Engineer: The target is holo-[acyl-carrier-protein] synthase from Oscillospiraceae: MIQLGFDAAQVSRLEKSMRNPRFCERVFSAQENALIAAKLRPAETAAAHFAAKEALGKALRCGIFGFDLRQAAVLRRPDGSPCFAFSGELAGRMEQLGLTAEVSLSHEGGYAFACVLLQPGR

The starting minibinder is: DEEVSEASEAEFERAQQRVIQALQRVLARNKDLSPSQRRIIQMMAIFFENLDEVSREQQLEAIEQMIAYLANFDSEDVDELKDLLREFQRLLQQ

A model of the two together, with the target as the first chain:
Amino acid sequence: MIQLGFDAAQVSRLEKSMRNPRFCERVFSAQENALIAAKLRPAETAAAHFAAKEALGKALRCGIFGFDLRQAAVLRRPDGSPCFAFSGELAGRMEQLGLTAEVSLSHEGGYAFACVLLQPGR
Amino acid sequence: DEEVSEASEAEFERAQQRVIQALQRVLARNKDLSPSQRRIIQMMAIFFENLDEVSREQQLEAIEQMIAYLANFDSEDVDELKDLLREFQRLLQQ
């Protein structure tokens, strides 16, 4: 099964939400929060990670209330490219479905964009 | 009503191929794409190559999102791609 999820998040709206530390604790894993805080423009990175989780929810057909967002941590490979690190119940779900997820992030015009492609595991 | 069904499927297949070819032209002819932009266009192509695994509702949602993303580009090849995506979208909606 192939599925595509695509979403955008407005950086300024994310910046406002990030003023509430409970938002960041609910949405981002500890590893993600550390990564985001280290970036030159944390709100842009946070918006990209949030968009990636929304795109994943669309590709899985469950939305962002269908899983613990922290269990879909968006991290970076050594070459700088984004990847998901699944944990908890979501990791089990992905294994049970036999799916892998690829993610790509971009930023344009005050928005962060994410595209998630679900493919059968090899 | 078999003839109408066959013509409709052939029309979908032609429109699908036009979109795939337009995606490939964007990738081949737009050297200033960032690595992320290039990968997103490639992922769209993979999606369109596998539409038989995707419901019409899911196709419509993805196409709307693709058009919105592509609105950020200033390229004749992307303008053509957007037109073909809108044409395919109309076919899905009848």

Analyst: All structures and binding changes here are computed predictions, not laboratory measurements.

Engineer: The first trial is R39Y. Binder R39 forms a salt bridge with target E102 and rests against S104. How would you describe the impact on binding?

Analyst: Negative, most likely. Tyrosine still meets S104 and hydrogen-bonds to E102, but loses the charge pairing, which probably matters. The starting sequence remains the working design.

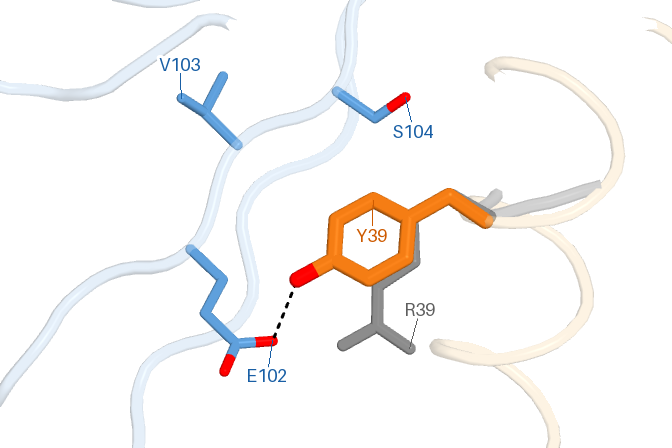
R39Y, with the old side chain gray, the new one orange, and target E102, V103 and S104 blue. These views use one predicted model apiece and draw its polar contacts as dashes; the text counts only contacts that most of the models share.

Engineer: Binder I40 lies against target F6, S104 and C115. Rate I40Y: helps, hurts, or neutral?

Analyst: Hurts badly, by prediction. No reliable placement emerges, suggesting the ring is too large to fit against these strands.

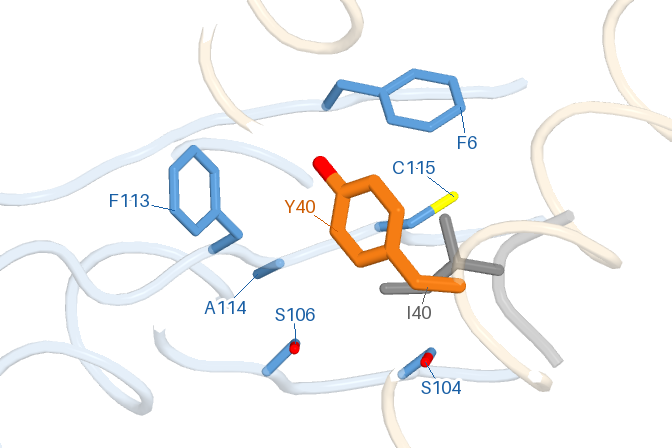
I40Y beside target F6, S104 and C115.

Engineer: Binder F47 contacts target L4. How would F47Y change engagement?

Analyst: It strengthens predicted engagement and joins the working design. Tyrosine keeps the L4 contact, so the contacts don't explain what its hydroxyl adds.

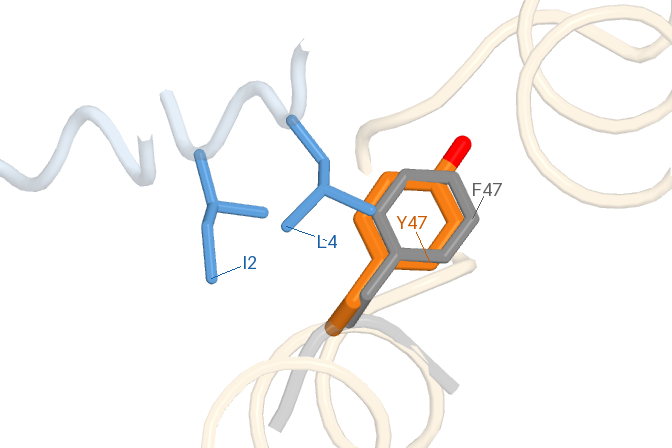
F47Y beside target I2 and L4.

Engineer: Binder Q93, in helix 4, has no lasting target contact. What is the impact of Q93R?

Analyst: Negligible, most likely. Arginine makes no lasting contact either, and although binder M66 picks up target L4, Q93 stays.

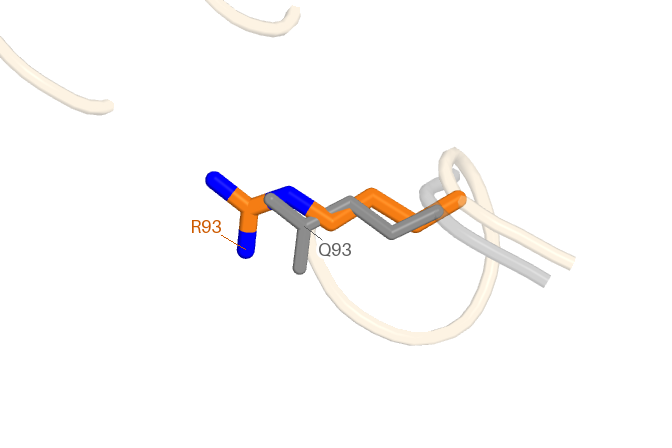
Q93R, with no target residue near enough to draw.

Engineer: Back at binder I40, against target F6, S104 and C115, how do you rate I40V?

Analyst: It is predicted to help, and is kept. Valine retains F6 and C115 but leaves S104. Binder M66 gains target L4, while binder S36 loses its hydrogen bond to target L105. A smaller hydrophobic group may let helix 2 settle more comfortably.

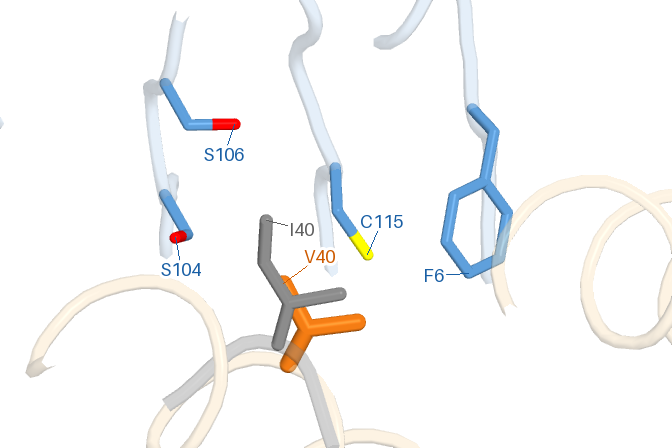
I40V beside target F6, S104 and C115.

Engineer: Binder I46 touches target L117, and binder M66 touches target L4 and F6. How would I46R/M66A change engagement?

Analyst: It strengthens modelled engagement, and both mutations carry forward. Arginine keeps L117, adding a salt bridge to target E102 and a hydrogen bond to Q119. Alanine keeps only F6. Binder R39 also bonds to the backbone of target V103, and binder N72 reaches target F113. The polar links plausibly contribute, but neither mutation can be credited alone.

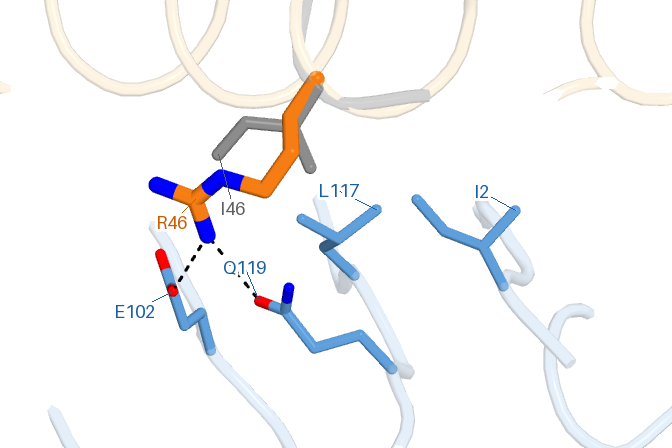
I46R beside target E102, L117 and Q119.

Engineer: Binder Q58 leans on target R61, and binder A66 on target F6. What is the impact of Q58R/A66F?

Analyst: Strongly negative, most likely. Arginine hydrogen-bonds to target Q3 but sits near positively charged R61, while phenylalanine touches target L4 and F6. Repulsion, crowding or both could be responsible.

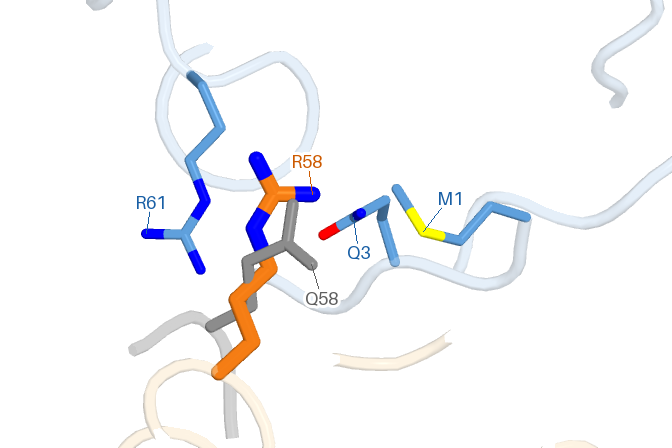
Q58R beside target M1, Q3 and R61.

Engineer: Binder R46 engages target E102, L117 and Q119, while binder A66 meets target F6. Does R46W/A66E help, hurt, or neither?

Analyst: It hurts predicted binding severely. Tryptophan contacts target I2, L117 and Q119 without arginine's polar bonds, and glutamate lies against target L4 and F6. Losing a salt bridge and putting charge on a greasy surface may both cost.

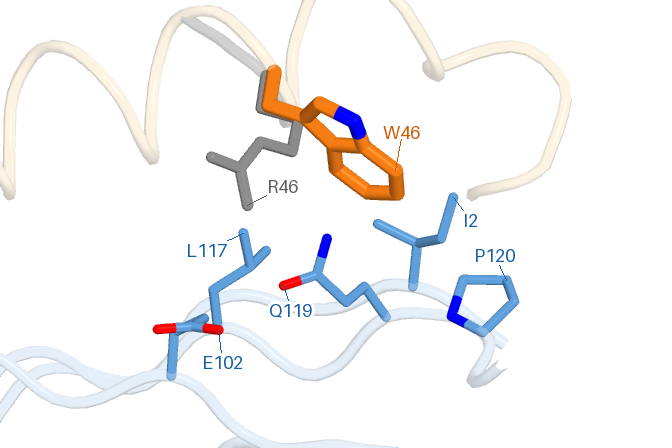
R46W beside target I2, E102, L117 and Q119.

Engineer: Binder E61 pairs with target R61. Binder Q65 lies against target F6 and hydrogen-bonds to its backbone. How would E61Q/Q65I change engagement?

Analyst: It greatly weakens computed engagement. The new glutamine only grazes target K58, and isoleucine touches F6 without the hydrogen bond. Binder A66 and Y69 also lose F6. The missing backbone bond may matter, though this pair cannot isolate it.

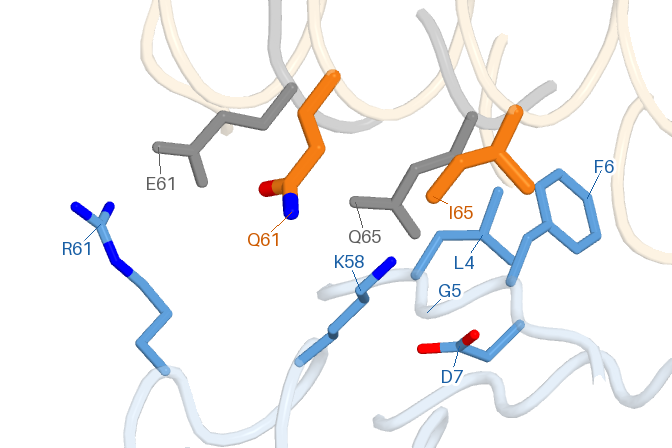
E61Q/Q65I beside target F6, K58 and R61.

Engineer: What is the impact of Q65H alone, replacing the binder glutamine bonded to target F6?

Analyst: Strongly negative, most likely. Histidine touches target F6 and K58 but lacks the backbone bond. Glutamine's reach and amide geometry appear to suit this strand.

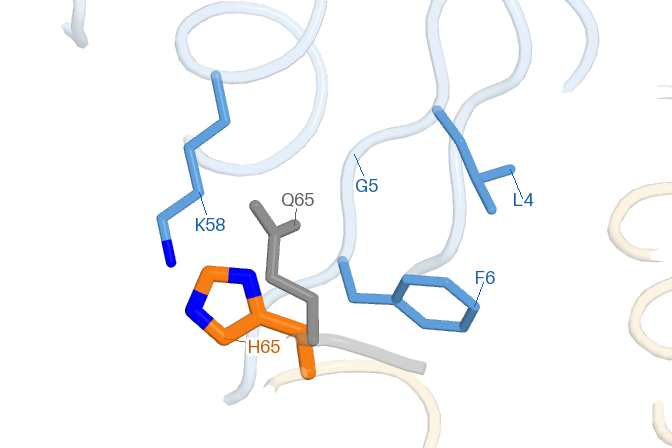
Q65H beside target F6 and K58.

Engineer: Binder V54, in a loop, just brushes target I2. How do you rate V54T?

Analyst: It is expected to hurt. Threonine skims target I2 and Q3, while binder R39 and N72 lose target V103 and F113, respectively. Such faint local contacts offer no clear explanation.

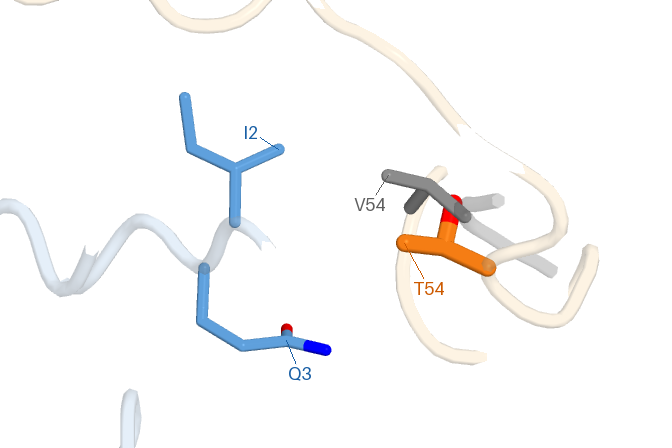
V54T beside target I2 and Q3.

Engineer: Binder R46 bonds with target E102 and Q119 and lies along L117. How would R46L change engagement?

Analyst: It weakens predicted engagement. Leucine retains only L117, suggesting that arginine's charged tip adds something hydrophobic contact cannot replace.

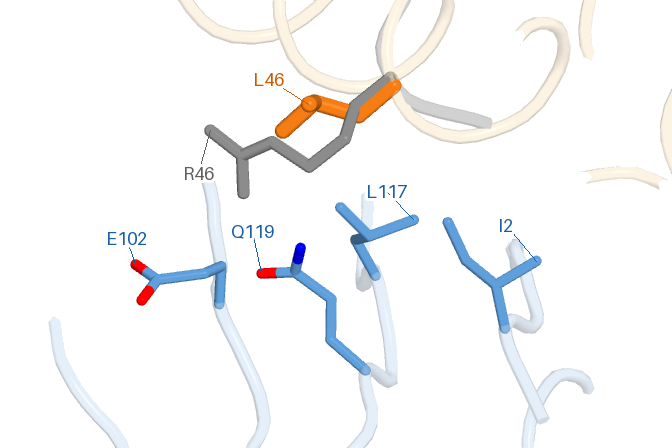
R46L beside target E102, L117 and Q119.

Engineer: Binder loop residue E53 grazes target M1. What is the impact of E53T?

Analyst: Negligible, most likely. Threonine only brushes target M1 and I2, so the position seems peripheral. The working design keeps E53.

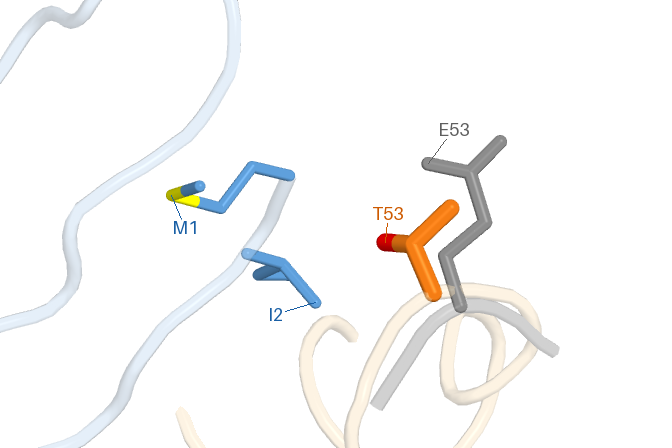
E53T beside target M1 and I2.

Engineer: How do you rate R46P, at the binder arginine facing target E102, L117 and Q119?

Analyst: It hurts modelled binding sharply, leaving no dependable bound arrangement. Proline removes arginine's bonding groups and probably distorts helix 2.

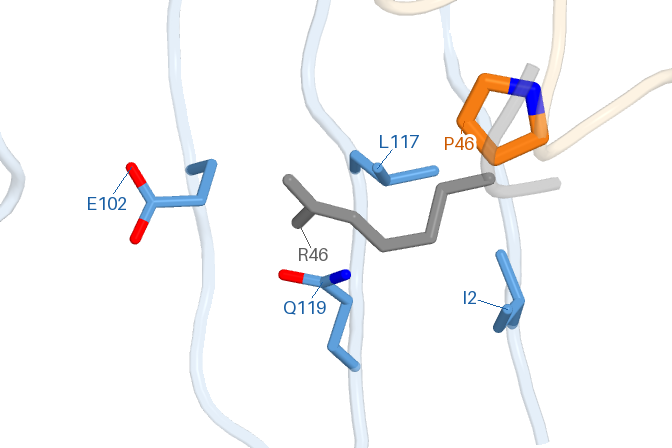
R46P beside target E102, L117 and Q119.

Engineer: Binder E61 has a salt bridge with target R61. How would E61D change engagement?

Analyst: It leaves predicted engagement about unchanged, and isn't adopted. The shorter aspartate holds no consistent target contact, so that bridge seems dispensable. This points toward Q65I as the larger problem in E61Q/Q65I.

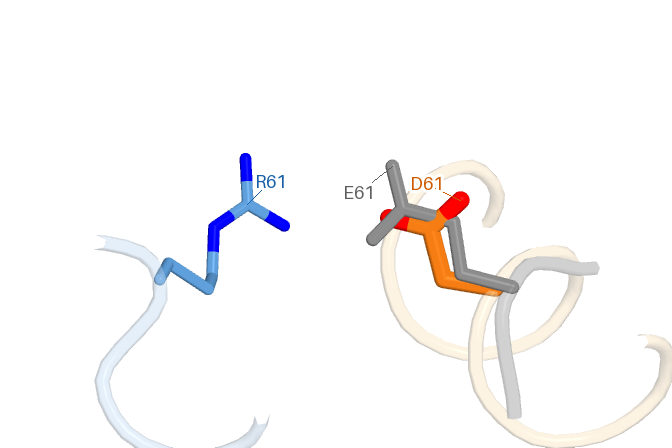
E61D beside target R61.

Engineer: Binder Y47 now covers target I2, Q3 and L4. What is the impact of Y47Q?

Analyst: Strongly negative, most likely. The binder's placement becomes uncertain. This largely hydrophobic stretch probably favors a broad ring over a flexible amide.

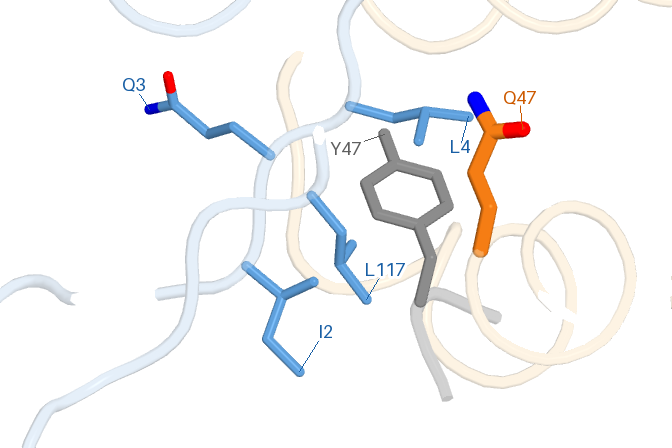
Y47Q beside target I2, Q3 and L4.

Engineer: Binder E53 skims target M1, and binder A66 touches target F6. Rate E53M/A66W.

Analyst: It hurts greatly in the prediction, with no trustworthy structure to inspect. Tryptophan may overcrowd the space by F6, though methionine's effect cannot be separated.

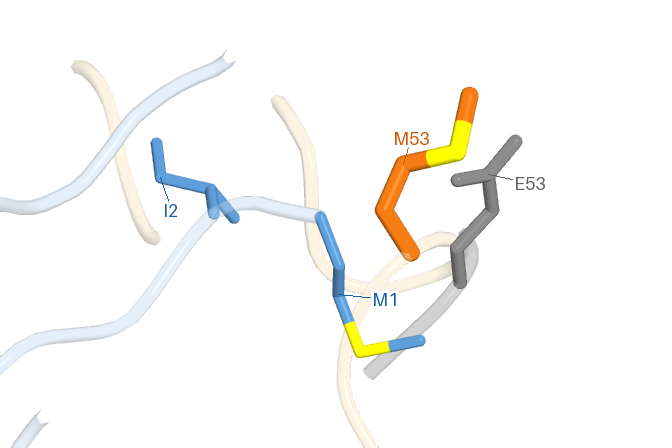
E53M, overlaid on the earlier design's pose, beside target M1 and I2.

Engineer: Binder Q58 rests against target R61, and binder N72 against target F113. How would Q58D/N72R change engagement?

Analyst: It strengthens predicted engagement, and both enter the working design. Aspartate hydrogen-bonds to target Q3 and forms a salt bridge with R61, which binder E61 gives up. Arginine keeps F113, hydrogen-bonds to target S106 and pairs with E108. Complementary charges at both ends of helix 3 probably help, though their shares are unknown.

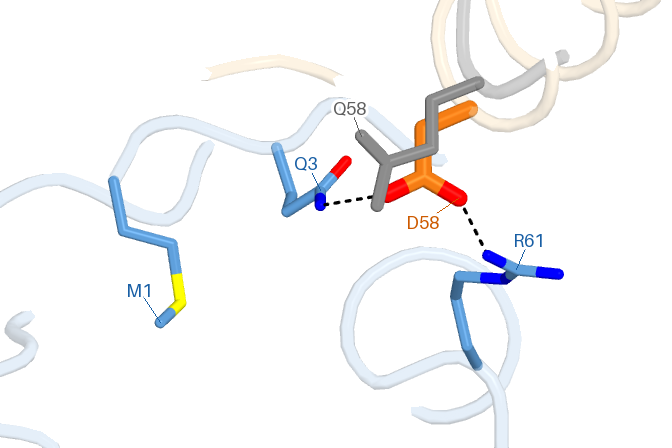
Q58D beside target M1, Q3 and R61.

Engineer: Binder M44 sits against target F6. What is the impact of M44E?

Analyst: Strongly negative, most likely. No convincing complex emerges, perhaps because burying a carboxylate against an aromatic ring strips its water without offering a partner.

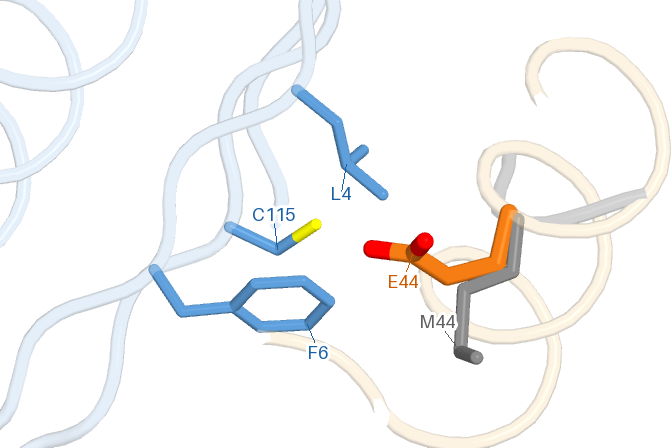
M44E, overlaid on the earlier design's pose, beside target L4, F6 and C115.

Engineer: Which design comes out best overall?

Analyst: The one carrying I40V/I46R/F47Y/Q58D/M66A/N72R, with a confidently modelled interface and far better predicted binding than the start: DEEVSEASEAEFERAQQRVIQALQRVLARNKDLSPSQRRVIQMMARYFENLDEVSREDQLEAIEQAIAYLARFDSEDVDELKDLLREFQRLLQQ

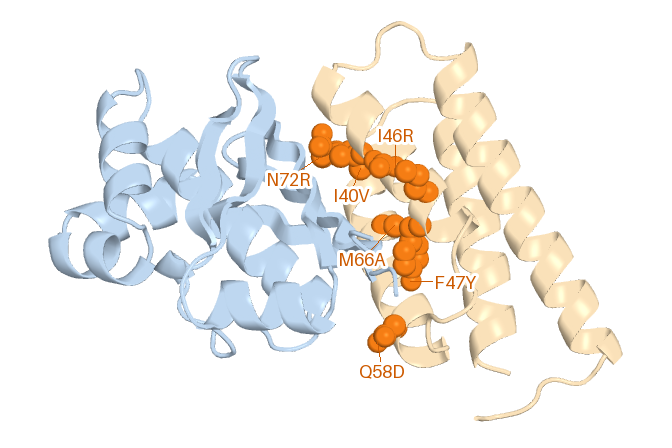
The final complex, with the target pale blue, the binder pale orange and side chains differing from the start as orange spheres.

Engineer: What does this target want from a binder?

Analyst: The predictions favor binder helices 2 and 3 lying across the target's strands around a closely fitted hydrophobic center. That means small V40 against target F6 and C115, nonpolar M44 against F6, and an aromatic at binder position 47, preferably tyrosine, over target I2 to L4. Binder M43 and Y69 also line this surface, though neither is varied.

Around that center, they favor matched polar groups: binder Q65 for the backbone of target F6, binder R39 and R46 for target E102, and, judged only together, binder D58 and R72 for target R61 and E108.

They disfavor bulk at binder position 40, negative charge at 44, proline at 46, glutamine at 47, threonine at 54, and losing the amide at 65. Positive charge at 58 and large aromatic or acidic residues at 66 also look risky, though that evidence comes only from paired mutations.